# Side-chain replacements in a minibinder for a DNA alkylation repair enzyme

The target, a DNA alkylation repair enzyme: MEPEAEIIRAQLFALRDEAYRIFHSALMPTVPPETVIGVRVPALRRLAKQLAGTAQAEVFLQALPHGYYEENNLHAFLIELIRDYDRALAETEAFLPYINNWATCDCFCPKAFAKHKKELLVPIRRWLDSGDAYTVRYGMEMLMRYYLDDAFRPEYLEWVADVRSTEYYINMMRAWYFATALAKQPDAALPWLTEERLDLWTHNKAIQKAVESRRIPPGMKQLLRGLRSRS

The starting minibinder, 88 residues long: MLTEKEFQELFFKFLEQGDMNALTELFQQAEEQGFNVDDLLIKFIYKLVQDPERLKKVPFLALDEILHKVFMTPDTEEGAKILKKYVN

The two are predicted to dock like this:
Amino acid sequence: MEPEAEIIRAQLFALRDEAYRIFHSALMPTVPPETVIGVRVPALRRLAKQLAGTAQAEVFLQALPHGYYEENNLHAFLIELIRDYDRALAETEAFLPYINNWATCDCFCPKAFAKHKKELLVPIRRWLDSGDAYTVRYGMEMLMRYYLDDAFRPEYLEWVADVRSTEYYINMMRAWYFATALAKQPDAALPWLTEERLDLWTHNKAIQKAVESRRIPPGMKQLLRGLRSRS
Amino acid sequence: MLTEKEFQELFFKFLEQGDMNALTELFQQAEEQGFNVDDLLIKFIYKLVQDPERLKKVPFLALDEILHKVFMTPDTEEGAKILKKYVN
């Protein structure tokens, strides 16, 4: 491990909050507890801001794979601060194979993507077709984050629905996508439920997630409860 | 009208059964009664992680779904106080 990466790891251990480590590690059963340092997200984001653009950060970004959960999250937050789209995309694609849990995946969104929504669809399509569970999940996350408001097209519902998998974390994101679409694009999304166009698990899970949402009106929640299927 | 203790008892019951729809409805009822449901969730999970015998009864996928919900919950002043008690 390069000296700069060792220094950054030492900084992470200096930020360790033992109460947080025990509590957070207990809440992350898919993350080995020995890989959790116990650094709270605001402290990680502050460290990322301090390191952004430094030679130390550049060495750290090349030090994949990382040994600790918070090293991966710090890596993600450093990429988020890259302003150049082409570089942010390249670093994102280099990092995606090393994402091994939903928390790192779901908290990772480069700021450079926001103004490049037309260009971003090309890599999103590639990520959805990748066969890697968290890369596929990330593609759907980007569709959910950037393509459910003014950039929405009904065909994106089909892209997400067509992601066929036995992977729990892929199917949970499919369900979450449809629940969010019911809140933001109800006219386009609702027929998927009324016409039962999703597999049974995704259908019922999407309804559960939509009913949980504060963005869905009570009348719509009642309608959705009535659409739950037992078969 | 349910008390916080009654919400807690039902939370553990439904969680141990893996009944995620019942949990969803429970928290909506708590919110309608005026509870801060984010603070309730942190409080109930804090008690769960301190009770290994109960934690063992929770189906893995139910626990994972609740953990995702906790992770997405914003840090609150009450939540931070609860976490500090975890060390002591």

The site on the target was mostly helical. Phe23, Ala26, Leu27 and the loop residue Pro29 formed a nonpolar patch. Trp102, Tyr168, Tyr169 and Trp176 offered aromatic surfaces, accompanied by the acidic Asp106. A polar, heavily charged region included Lys205, Gln208, Lys209, Glu212, Arg214 and Arg225.

All structures and binding outcomes here were computed, and none was measured in an experiment. Each round began from the best design so far and was judged against it.

## Round 1: Ile45Phe

Ile45, in the binder's third helix, rested against target Phe23. The predicted consequence of Ile45Phe was weaker binding, and it was dropped. The ring reached target Phe23, Ala26 and Leu27, but binder Val49 lost its contact with Ala26. The larger side chain may have disturbed its neighbor's fit.

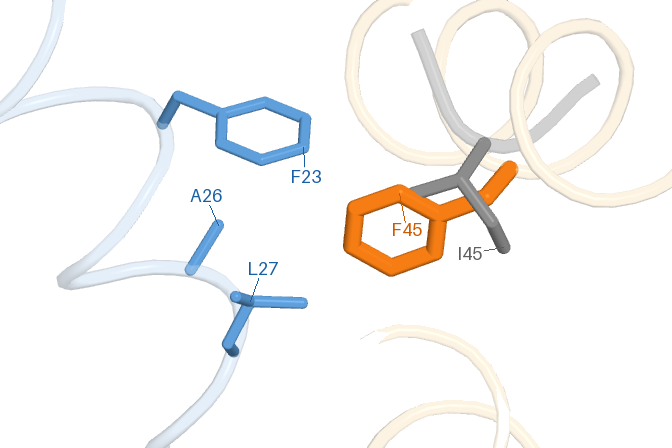
Ile45Phe, with the old side chain in gray, the new one in orange, and target Phe23, Ala26 and Leu27 in blue. Throughout, dashed lines are the polar contacts of just the one model drawn; the discussion ignores those that don't recur across predictions.

## Round 2: Thr24Arg

Thr24, in the binder's second helix, lay against target Glu212 and hydrogen-bonded to it. The Thr24Arg variant lost a great deal of predicted affinity and was discarded. It could not be placed reliably on the target, so its contacts were unknown. Arginine might seem a natural partner for glutamate, but it was perhaps too long for this spot.

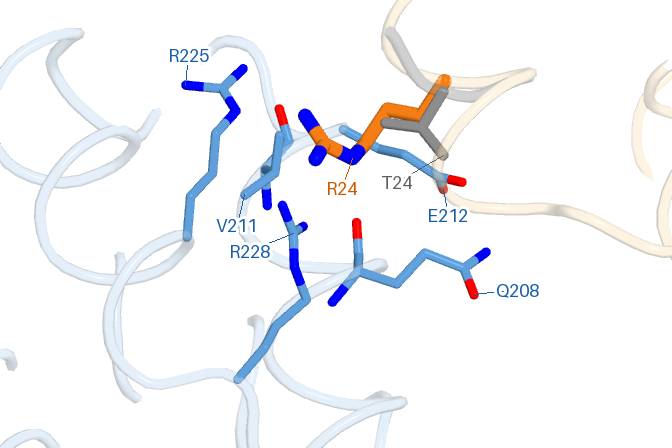
Thr24Arg laid onto the earlier design's pose, with target Gln208, Val211, Glu212, Arg225 and Arg228.

## Round 3: Met20Asn

Met20, also in the binder's second helix, only grazed target Lys205 and Gln208. Per the model, Met20Asn lowered affinity, so methionine stayed. Asparagine brushed the same two residues, and the contacts did not explain the loss.

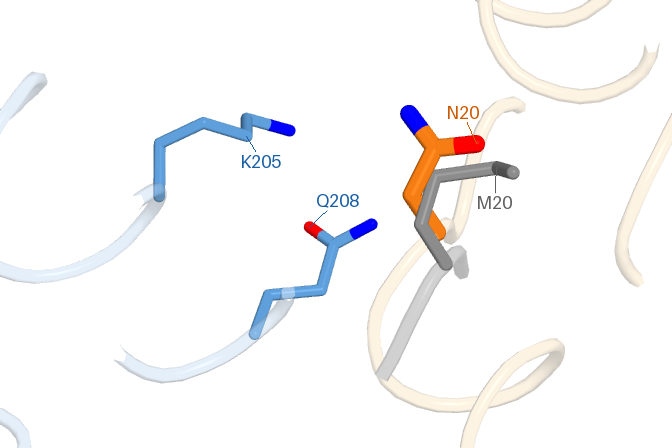
Met20Asn beside target Lys205 and Gln208.

## Round 4: Asp75Leu

Asp75, in the binder's fifth helix, made glancing contact with target Arg40 and Pro42. With Asp75Leu present, the binder's hold was predicted to tighten, and the replacement was carried forward. Leucine lightly touched target Val41 and Cys107. Elsewhere, binder Glu25 gained a salt bridge to target Arg228, and binder Val49 met target Phe23. A nonpolar side chain probably suited these surroundings better than a carboxylate, which is costly to withdraw from water.

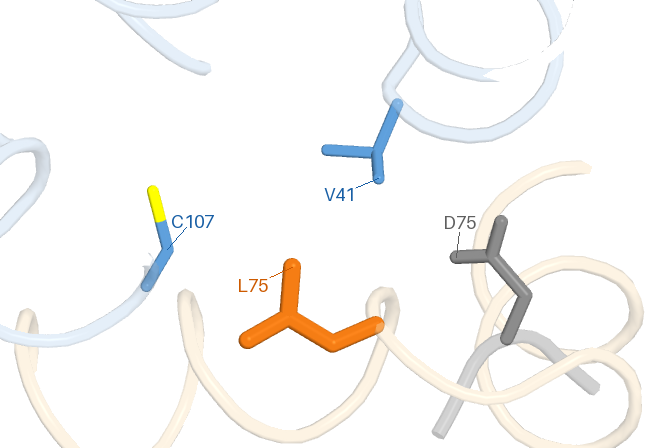
Asp75Leu near target Val41 and Cys107, with the old binder laid onto the new pose.

## Round 5: Ala80Leu

Ala80, in the binder's sixth helix, had no consistent contact with the target. Carrying Ala80Leu, the binder was expected to attach far less firmly, so alanine remained. Leucine found no lasting partner either, leaving no explanation in the contacts. Its bulk may have upset the packing of the binder's own helices.

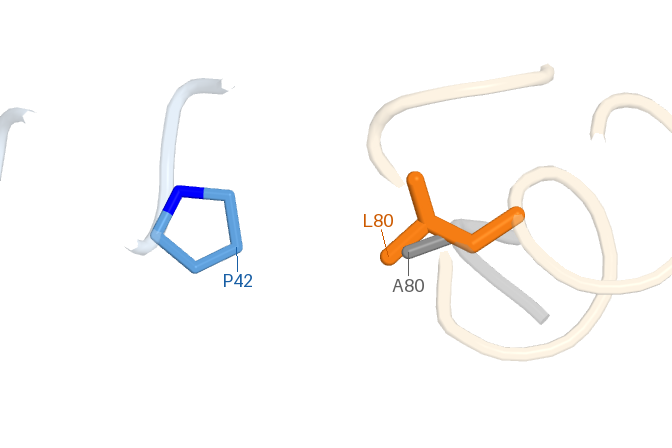
Ala80Leu shown with target Pro42.

## Round 6: Thr24Arg + Leu67Phe

Binder Thr24 touched target Val211 and hydrogen-bonded to Glu212, while Leu67, in the binder's fifth helix, leaned on target Leu27 and Pro29. According to the prediction, Thr24Arg + Leu67Phe made the binder much worse at holding the target, and neither was kept. Again no reliable bound arrangement emerged. Thr24Arg had done this alone and was the likely cause, which left the effect of Leu67Phe unknown.

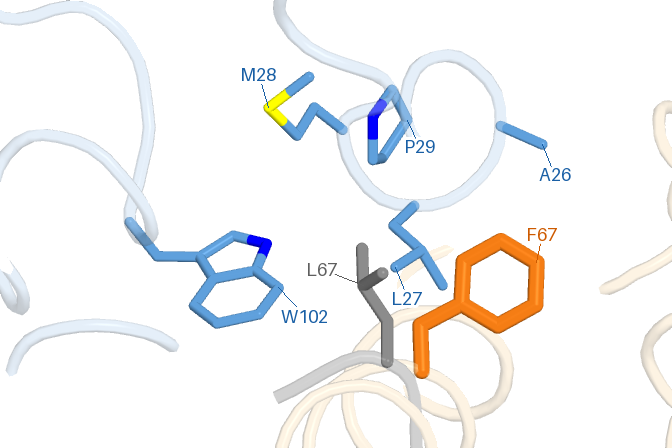
Leu67Phe with target Ala26, Leu27, Met28, Pro29 and Trp102.

## Round 7: Gln28Asn

Gln28, in the binder's second helix, hydrogen-bonded to the backbone of target Val211. The computed consequence of Gln28Asn was greatly strengthened binding, and it joined Asp75Leu in the best design so far. Asparagine kept the backbone bond. Binder Asn21 and Lys69 settled against target Gln208 and Glu212 respectively, although binder Thr24 lost its hydrogen bond to Glu212. Making the same bond with a side chain one carbon shorter may have seated the helix better, with less flexibility to give up on binding.

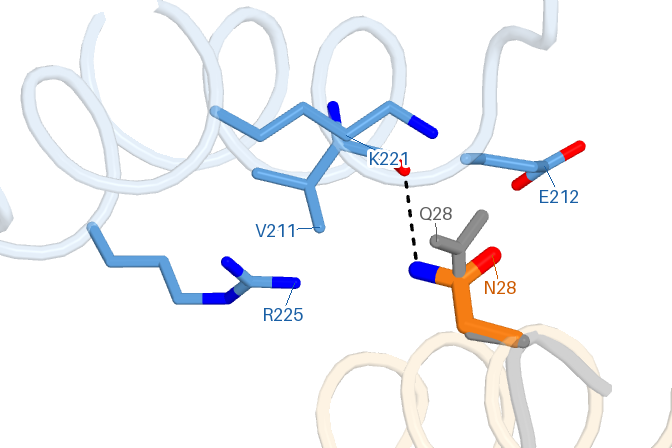
Gln28Asn with target Val211, Glu212, Lys221 and Arg225.

## Round 8: Ile45Phe

In the updated binder, Ile45 only skimmed target Leu27. The Ile45Phe variant suffered a large loss of predicted affinity and was set aside. The ring pressed on target Phe23 and Leu27, and new contacts appeared elsewhere, including a hydrogen bond from binder Asp64 to target Tyr168. However, binder Val49, Phe60 and Lys69 lost their packing against target Phe23, Pro29 and Glu212 respectively. As in round 1, the ring seemed to fit at the expense of other residues.

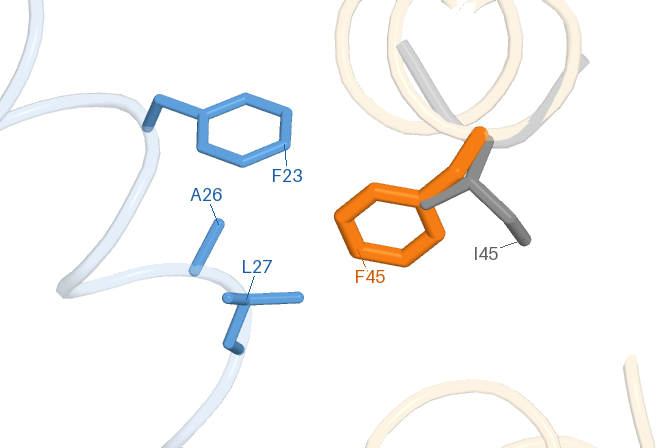
Ile45Phe beside target Phe23, Ala26 and Leu27.

## Round 9: Leu67Gly + Pro74Ile

In the binder's fifth helix, Leu67 lay against target Leu27 and Pro29, while Pro74 had no regular partner on the target. Per the model, Leu67Gly + Pro74Ile boosted affinity, and both were carried forward.

Gly67 scarcely reached target Leu27 and Trp102, whereas Ile74 rested on target Tyr20. Binder Ile45 now packed against target Phe23 and Leu27, and binder Asp64 against target Pro29. Removing leucine may have let other residues close in, and isoleucine may have added useful nonpolar contact. Neither replacement was tried alone, so the credit belonged to the pair.

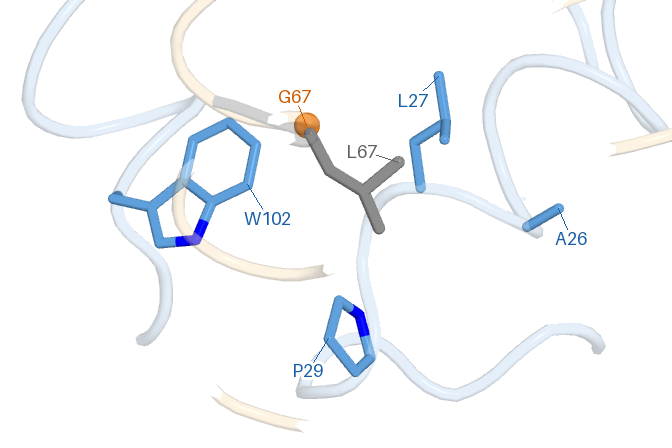
Leu67Gly with target Ala26, Leu27, Pro29 and Trp102.

## Round 10: Glu65His + His68Trp

Glu65, in the binder's fifth helix, formed salt bridges with target Lys205 and Lys209, hydrogen-bonded to Gln208 and touched Met172. Binder His68 sat against target Trp102 and Trp176 and hydrogen-bonded to Asp106. With Glu65His + His68Trp present, the predicted hold stayed about the same, and the pair was not adopted.

Trp68 reproduced the old contacts, as an aromatic ring bearing an NH can. His65 traded glutamate's partners for a hydrogen bond to target Glu212. Binder Met20 and Thr24 gained contacts with target Gln208, perhaps offsetting the lost salt bridges and reduced packing by binder Asp64.

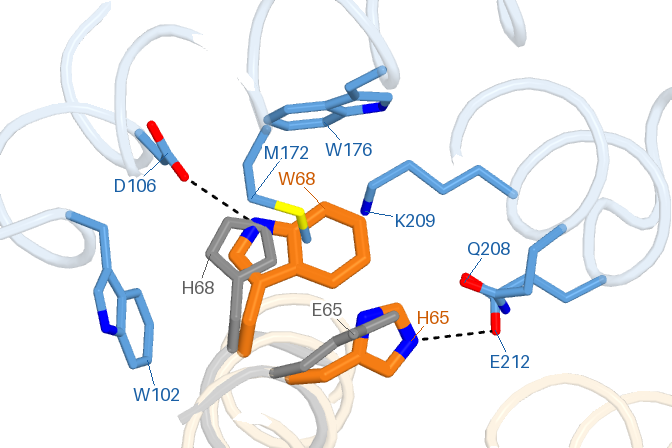
Glu65His + His68Trp among target Trp102, Asp106, Met172, Trp176, Gln208, Lys209 and Glu212.

## Round 11: Leu61Phe

Leu61, in the binder's fifth helix, leaned on target Tyr168. Carrying Leu61Phe, the binder was expected to attach about as firmly, so leucine stayed. Phenylalanine met the same tyrosine, with some rearrangement of contacts elsewhere. Either nonpolar side chain apparently covered the ring adequately.

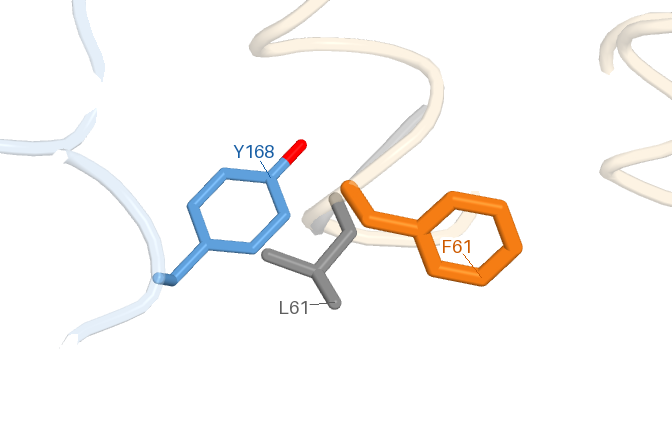
Leu61Phe beside target Tyr168.

## Round 12: Leu83Met

Leu83, in the binder's sixth helix, contacted target Tyr20 and Phe23. According to the prediction, Leu83Met made the binder little better or worse at holding the target, and it was not kept. Methionine retained both aromatic partners, probably because it resembles leucine in size and nonpolar character.

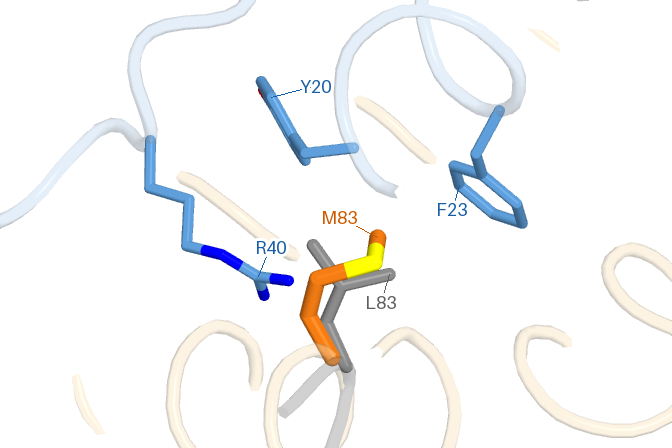
Leu83Met with target Tyr20, Phe23 and Arg40.

## Round 13: Asn21Ile

Asn21, in the binder's second helix, touched target Gln208 and hydrogen-bonded to Arg228. The modelled consequence of Asn21Ile was roughly preserved binding, and asparagine remained. Isoleucine gave up both interactions and lay against Arg228 instead. That packing may have compensated, or the hydrogen bond may have been worth little in competition with water.

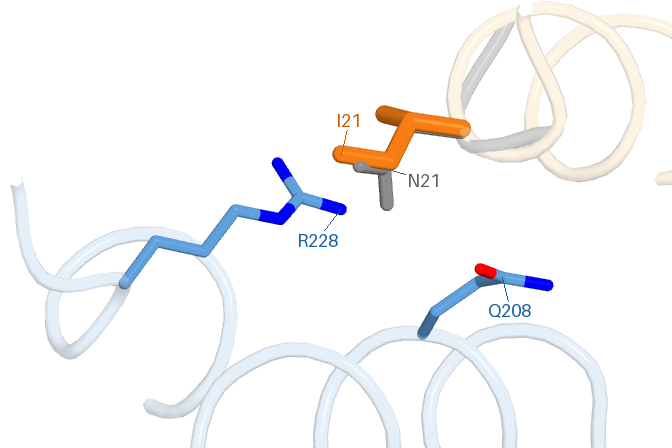
Asn21Ile with target Gln208 and Arg228.

## Round 14: Phe60Val + Met72Leu

In the binder's fifth helix, Phe60 rested on target Pro29 and Met72 on target Trp176. The Phe60Val + Met72Leu variant kept about the same predicted affinity and was not taken forward. Both positions held their partners, suggesting that neither demanded one particular nonpolar shape. Binder Glu65 lost its salt bridge to target Lys209 without evident net cost.

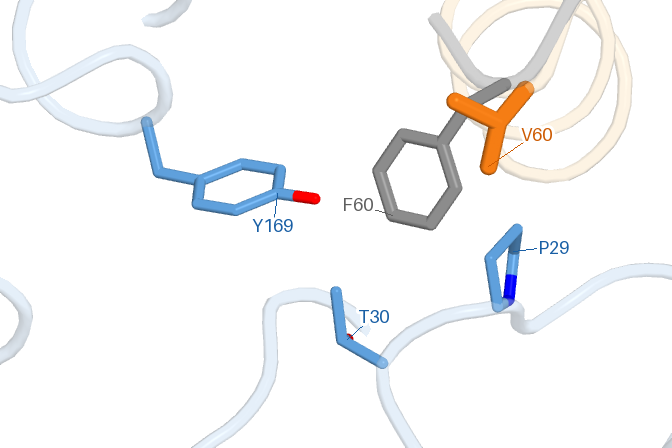
Phe60Val with target Pro29, Thr30 and Tyr169.

## Round 15: Glu65Arg + Ala80Pro

Binder Glu65 paired with target Lys205 and Lys209 and contacted Met172 and Gln208, while binder Ala80 by now touched target Pro42. Per the model, Glu65Arg + Ala80Pro left affinity about unchanged, and the best design so far stood.

Arg65 kept the Met172 and Gln208 contacts and formed a salt bridge with target Glu212, which may have balanced repulsion from the two lysines. Pro80 still met Pro42, and its compact ring perhaps fitted where leucine had not.

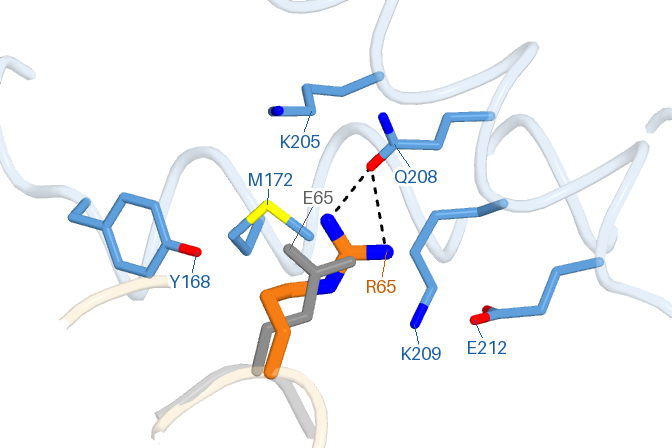
Glu65Arg among target Tyr168, Met172, Lys205, Gln208, Lys209 and Glu212.

## The best design and what the target wanted

The overall best design carried Gln28Asn + Leu67Gly + Pro74Ile + Asp75Leu and was predicted to bind far better than the start.

Its sequence: MLTEKEFQELFFKFLEQGDMNALTELFNQAEEQGFNVDDLLIKFIYKLVQDPERLKKVPFLALDEIGHKVFMTILTEEGAKILKKYVN

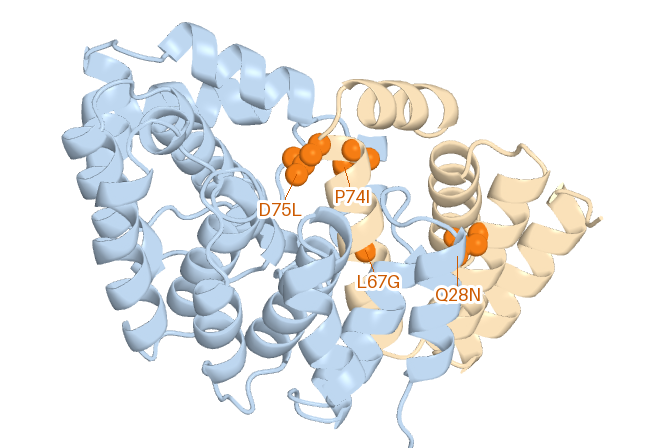
The final complex, with the target in pale blue, the binder in pale orange, and the side chains changed from the start as orange spheres.

Along the target's charged region, the predictions favored short polar side chains at binder positions 24 and 28: threonine against target Val211 and Glu212, and asparagine bonded to the Val211 backbone. Methionine was preferred to asparagine at position 20. Binder Glu25, Glu31 and Asp38 paired with target arginines, though they were never varied.

On the nonpolar and aromatic surfaces, the predictions favored binder Ile45 against target Phe23 and Leu27, leucine over aspartate at position 75, and Gly67 together with Ile74. Both residues tried at position 68 offered a ring to target Trp102 and Trp176 and a hydrogen bond to Asp106. Binder Val49, Asp64 and Phe71 also made broad contact but went untested. Positions 60, 61, 72 and 83 accepted other nonpolar residues without gain, and positions 21 and 65 tolerated different chemistry, although 65 was only changed alongside another position.

The predictions argued most strongly against added bulk in three places on the binder: arginine at 24, phenylalanine at 45 and leucine at 80.